# Designing a minibinder for MraZ

The target is the division/cell wall cluster transcriptional repressor MraZ, from an unclassified Akkermansia.

Target sequence: MLLLSGRRLELPTVKAYTREKFQQLIDKIEATPGYTEAQIDLFIGRLYANCVEAIINAQGKLLIPKQMCEHAQLSSSVRLAARRGYFELWEPSLYEEVSRRENANISDINQSYGIL

Starting binder: MEIFTFTARGVTVRAEIENGRIKLIILSPDAKIDDVMEIASEFVDKYDTPVEVLGLPFFGIEGDDKEIAPEVEQ

All structures and binding outcomes here are computed predictions, not measurements.

## Round 1: G60M

Does G60M raise, lower or preserve binding?

It is predicted to preserve it, and the starting binder remains the working design. Binder Gly60, in strand 5, makes backbone hydrogen bonds with target Leu62 and Ile64. Methionine keeps them and adds packing against target Lys61 and Leu63, to no apparent benefit.

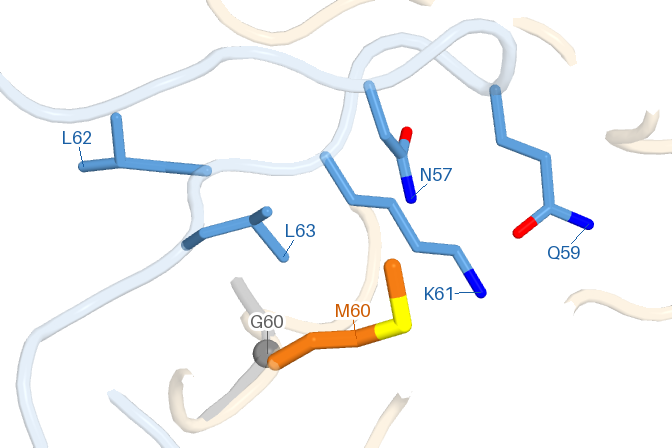
G60M near target Lys61, Leu62 and Leu63, with the old side chain gray, the new one orange and target residues blue. Here and below, any dashes link polar atoms that lie close in one sampled model; only those that persist from model to model count as bonds in the text.

## Round 2: V51I

Should V51I be carried forward?

No; it seems to undermine binding in the prediction. Either side chain at this strand 4 position allows the backbone hydrogen bond to target Ala82, but binder Met37 now loses its packing on target Leu80. The larger isoleucine may nudge the surrounding interface apart.

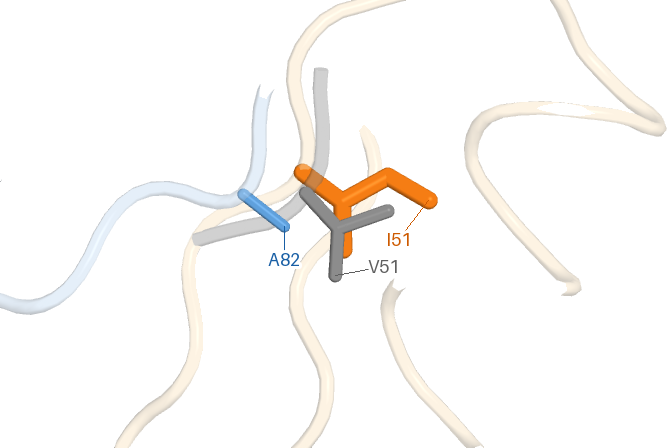
V51I beside target Ala82.

## Round 3: F59Y

How is binding affected by F59Y?

Positively, by prediction, so the change enters the working design. Binder Phe59, in strand 5, packs against target Leu62, Ile64, Val78, Leu80 and Leu89. Tyrosine gives up Leu62 and Leu80, but contacts appear elsewhere: binder Lys32 meets target Gly60, binder Ile33 meets target Leu62, and binder Glu71 makes a backbone hydrogen bond with target Val78. The benefit may come from this resettling more than from the hydroxyl directly.

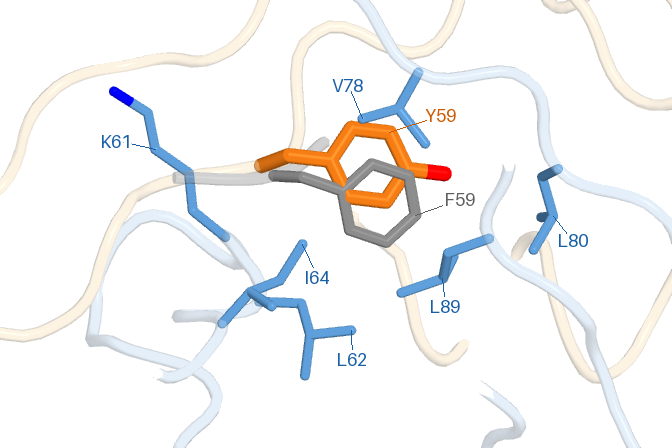
F59Y among target Leu62, Ile64, Val78, Leu80 and Leu89.

## Round 4: P57D

What is the binding outcome of P57D?

Predicted binding is impaired, so proline stays. This binder loop residue only grazes target Lys61, whereas aspartate forms a salt bridge with it. However, binder Glu67 loses its own bridge to that lysine, and binder Ile61 and Ile68 lose packing on target Lys66 and Ser77, respectively. The new ion pair seems merely to replace an old one, at the cost of proline's rigidity.

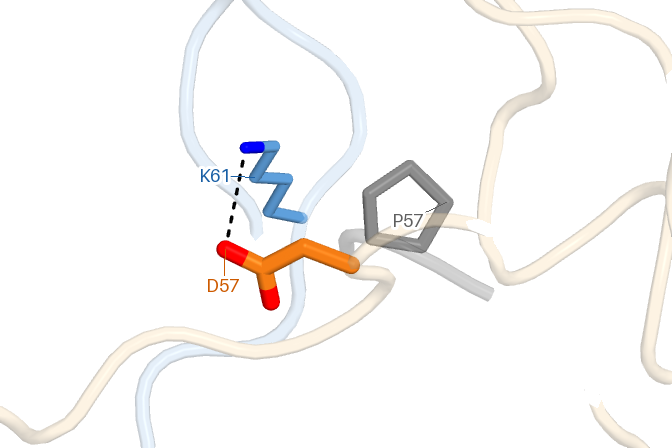
P57D beside target Lys61.

## Round 5: G60M and D64Y

Do G60M and D64Y together raise, lower or preserve binding?

They lower it in the prediction, and neither is kept. Binder Met60 retains the backbone bonds to target Leu62 and Ile64. Binder Asp64, a loop residue with no steady target contact, becomes a tyrosine resting against target Lys66. These contacts do not explain the decline, and D64Y is not tested alone.

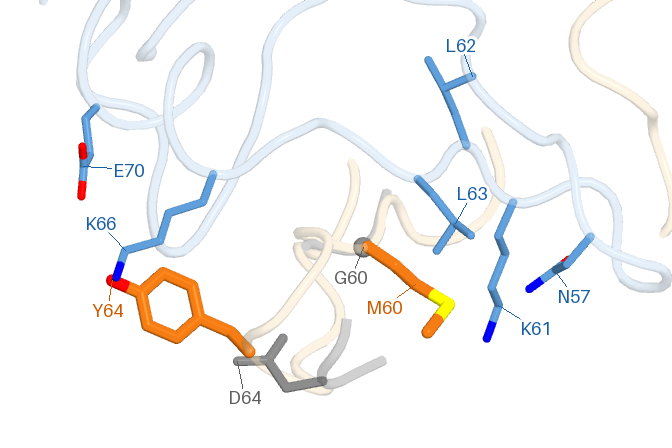
G60M and D64Y near target Lys61, Leu62, Leu63 and Lys66.

## Round 6: S41M and V51W

Should S41M and V51W go into the working design?

No; they are predicted to undermine binding severely. Beforehand, binder Ser41 in helix 1 just brushes target Phe87, and binder Val51 pairs its backbone with target Ala82. The variant cannot be placed reliably on the target. Crowding is plausible, since even isoleucine fares worse at position 51, but either change could be responsible.

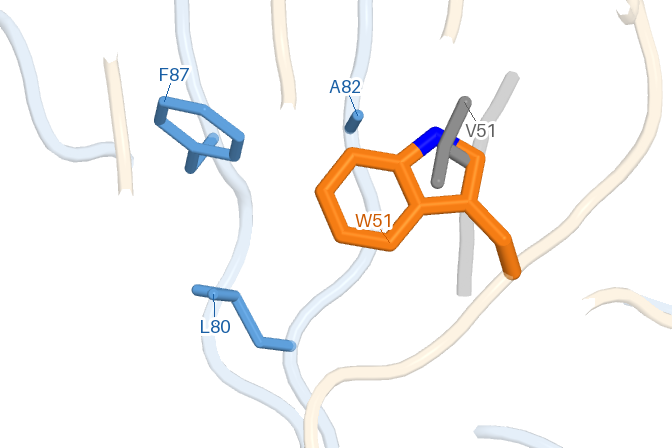
V51W near target Leu80, Ala82 and Phe87.

## Round 7: E52K and E71Y

How does binding respond to E52K with E71Y?

Very negatively, as computed, so both are dropped. Binder Glu52 in strand 4 and Glu71 in a loop each form a salt bridge with target Arg79, and both bridges vanish. Tyr71 still touches the arginine but loses the backbone bond to target Val78 and the packing on target Pro92. Binder Leu54 also leaves Arg79. Stripping this arginine of its acidic partners is a likely cause.

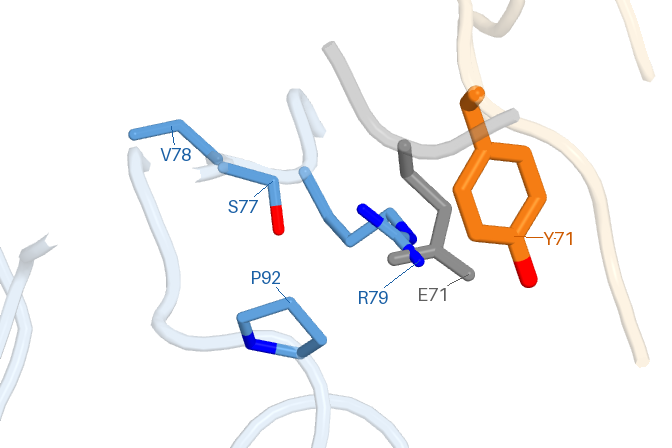
E71Y near target Ser77, Val78, Arg79 and Pro92.

## Round 8: L54E

How would you characterise the outcome of L54E?

Modelled binding is impaired, and leucine stays. Binder Leu54, in strand 4, packs against target Arg79, which glutamate hardly reaches. The pose shifts, and binder Ile68 loses target Ser77 and Val78. An arginine has a hydrocarbon stem as well as a charged tip, and this position seems better suited to nonpolar packing than to charge pairing.

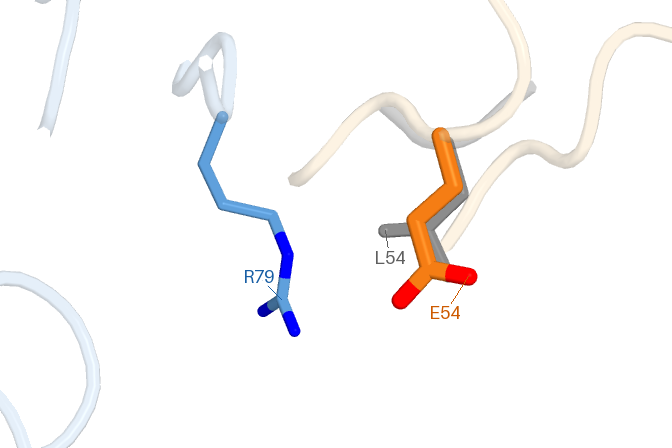
L54E beside target Arg79.

## Round 9: I33A and G60M

Do I33A and G60M together raise, lower or preserve binding?

They raise predicted binding greatly, and both join the working design. In helix 1, binder Ala33 keeps isoleucine's packing on target Ile56 and Leu62 and its backbone bond to target Gly60. Binder Met60 gives up glycine's backbone bonds and packs against target Lys66 and Cys69.

The pose shifts, with strand 5 apparently sliding by one residue. Binder Tyr59 now makes the backbone bonds to target Leu62 and Ile64, while binder Phe58 takes over the hydrophobic patch around target Ile64 and Val78. Binder Pro57 gains a backbone bond to target Leu62, and binder Asp34 reaches target Ile56. The smaller alanine may make room for this arrangement, but I33A is not tested alone, so the credit belongs to the pair.

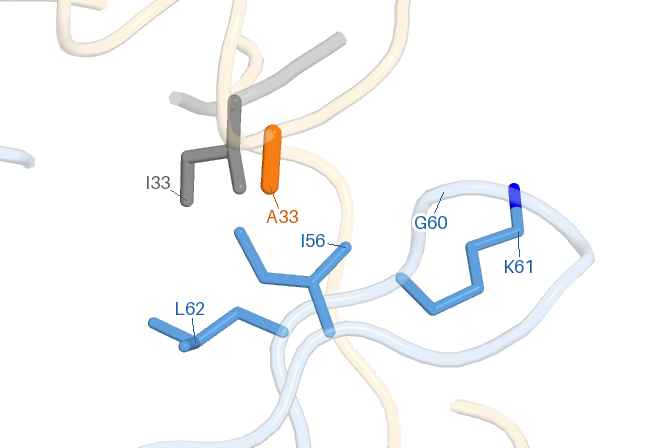
I33A near target Ile56, Gly60, Lys61 and Leu62.

## Round 10: I61D

Should I61D be adopted?

No; it appears to weaken predicted binding sharply. Binder Ile61, in strand 5, packs on target Leu63 and Pro65 and makes backbone bonds with target Ile64 and Lys66. Aspartate keeps the bonds and the Pro65 contact but loses Leu63, as does binder Glu67. A charged group is probably a poor cover for this nonpolar surface.

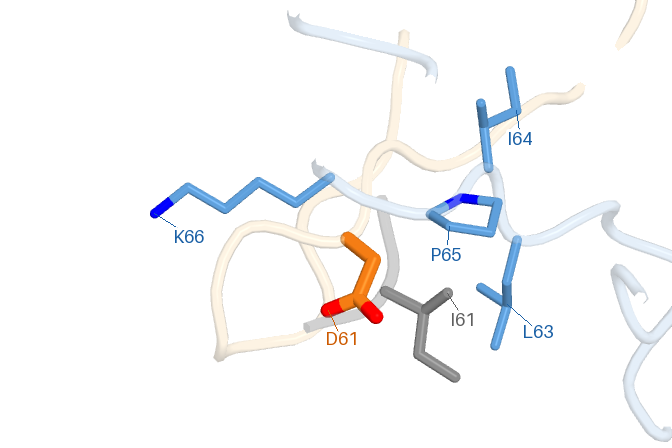
I61D near target Leu63, Ile64, Pro65 and Lys66.

## Round 11: E67L

How is binding affected by E67L?

Negatively, according to the prediction, so glutamate stays. In the current pose, binder Glu67 in strand 6 hydrogen-bonds to target Asn57 and packs on it and on Leu63. Leucine cannot supply that side-chain bond and finds no lasting contact. Binder Tyr59 also loses its hydrogen bond to target Gln59, suggesting that these polar contacts support each other.

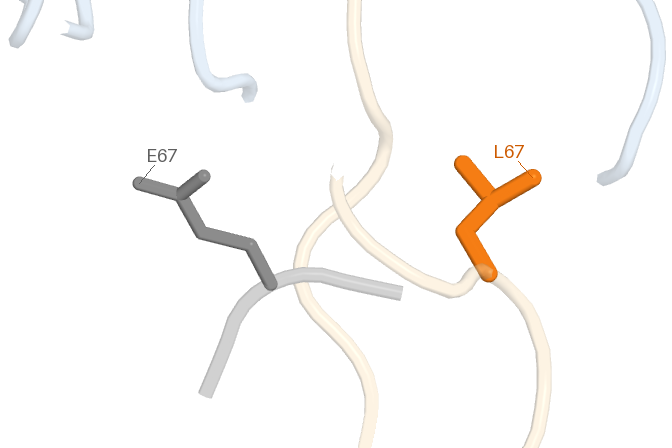
E67L, with the old binder laid onto the new pose and no target residue close enough to be drawn.

## Round 12: V53K

What is the binding outcome of V53K?

Predicted binding is severely impaired, and the change is rejected. Binder Val53, in strand 4, both packs on target Leu80 and pairs with its backbone. With lysine, no dependable pose emerges. A long, charged side chain probably fits badly where a compact, strand-favoring one meets a hydrophobic partner.

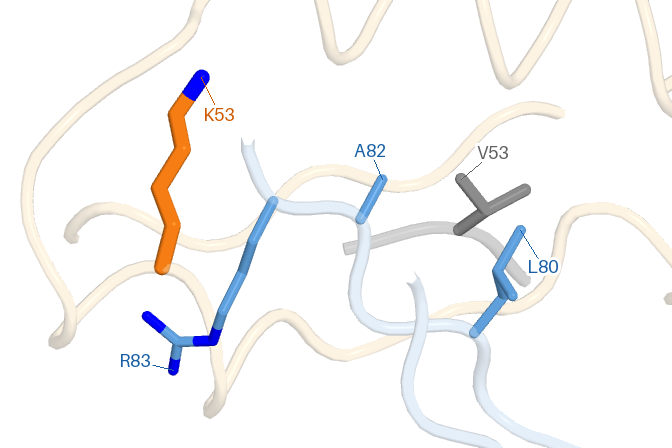
V53K near target Leu80, Ala82 and Arg83, with the variant laid onto the earlier design's pose.

## Round 13: E62I

Does E62I raise, lower or preserve binding?

It lowers computed binding by a wide margin and is not kept. Binder Glu62, in strand 5, forms a salt bridge with target Lys66; isoleucine packs on target Cys69 instead. The pose shifts, pulling binder Lys32 and Ala33 off target Gly60, and Ala33 off target Leu62 too. The bridge may therefore help position the whole binder.

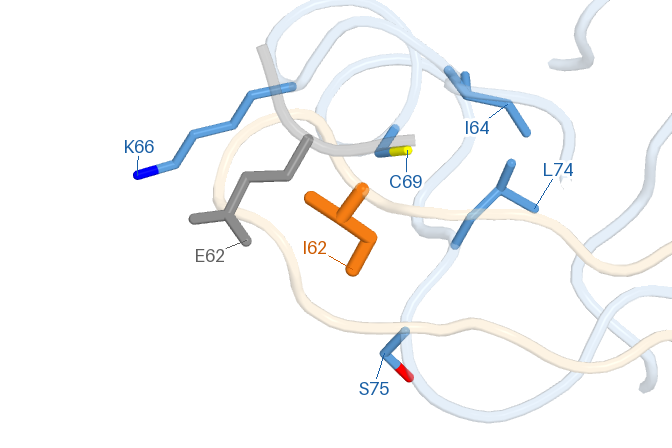
E62I near target Ile64, Lys66 and Cys69, with the old binder laid onto the new pose.

## Round 14: K32R

Should K32R go into the working design?

No; it seems to reduce modelled binding. Binder Lys32, in a loop, packs on target Gly60. Arginine keeps that contact and adds a hydrogen bond to the backbone of target Ala58, but binder Tyr59 loses its bond to target Gln59. The bulkier tip may disturb this target loop more than the new bond repays.

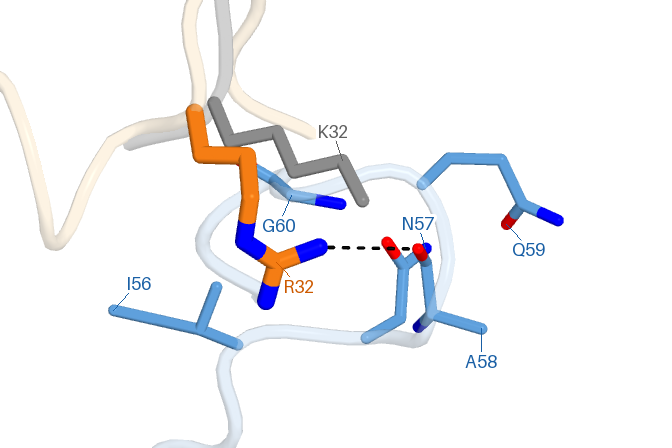
K32R near target Ala58, Gln59 and Gly60.

## Round 15: E52K and E71Y

How do E52K and E71Y affect binding in the current working design?

Very negatively, by prediction, and neither is kept. Binder Glu52 bridges to target Arg79 but lies near the like-charged target Glu96. Lysine reverses this, pairing with Glu96 while facing Arg79. Binder Tyr71 loses glutamate's backbone bond to target Ser75, and binder Tyr59 and Glu67 lose their hydrogen bonds to target Gln59 and Asn57. Arg79 may be the more valuable partner, though the two changes cannot be separated.

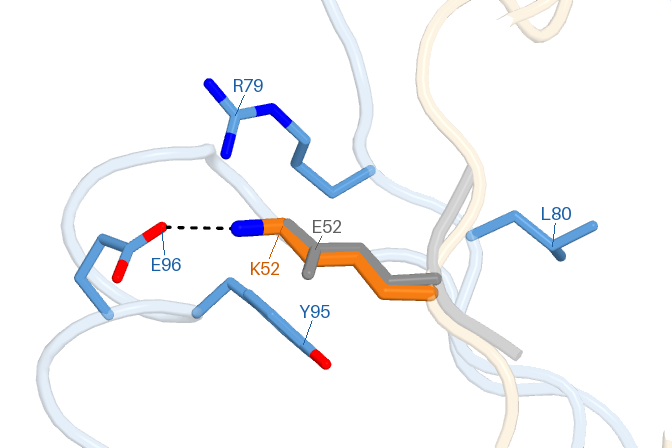
E52K near target Arg79, Leu80, Tyr95 and Glu96.

## Round 16: P57D

What is the outcome of P57D in the current working design?

Predicted binding is impaired, so proline stays. Binder Pro57 now has a backbone bond to target Leu62, which aspartate trades for packing on target Lys61. Neighboring binder Phe58 loses target Ser76 and gains target Leu74. As in round 4, proline may be holding the loop in a useful shape.

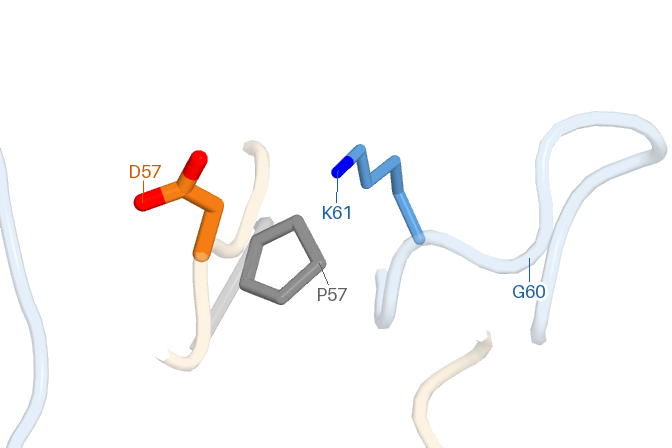
P57D near target Gly60 and Lys61.

## The final design

The best design comes from round 9. It carries I33A, F59Y and G60M, has a confidently modelled interface, and is predicted to bind far better than the starting binder.

Final binder: MEIFTFTARGVTVRAEIENGRIKLIILSPDAKADDVMEIASEFVDKYDTPVEVLGLPFYMIEGDDKEIAPEVEQ

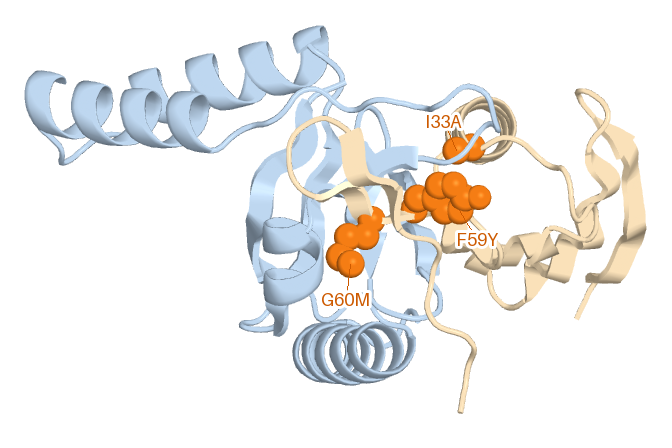
The final complex, with the target pale blue, the binder pale orange and side chains that differ from the start as orange spheres.

## What MraZ wants from a binder

The predictions favor backbone pairing along two target strands: binder Val51 and Val53 with target Ala82 and Leu80, and binder Pro57, Tyr59 and Ile61 with the target stretch from Leu62 to Lys66. Compact valines suit positions 51 and 53, and proline suits 57. Nonpolar packing comes from binder Met37, Leu54, Phe58 and Ile61, while Ala33 and Met60 are favored as a pair in the presence of Tyr59.

Around this core, the predictions favor binder glutamates at 52 for target Arg79, at 62 for target Lys66 and at 67 for target Asn57. They argue against extra bulk at binder position 51, arginine at 32, aspartate at 57, charges at 53, 54 or 61, and hydrophobic replacements at 62 or 67. A new hydrogen bond or salt bridge is not expected to help if it costs the contacts around it.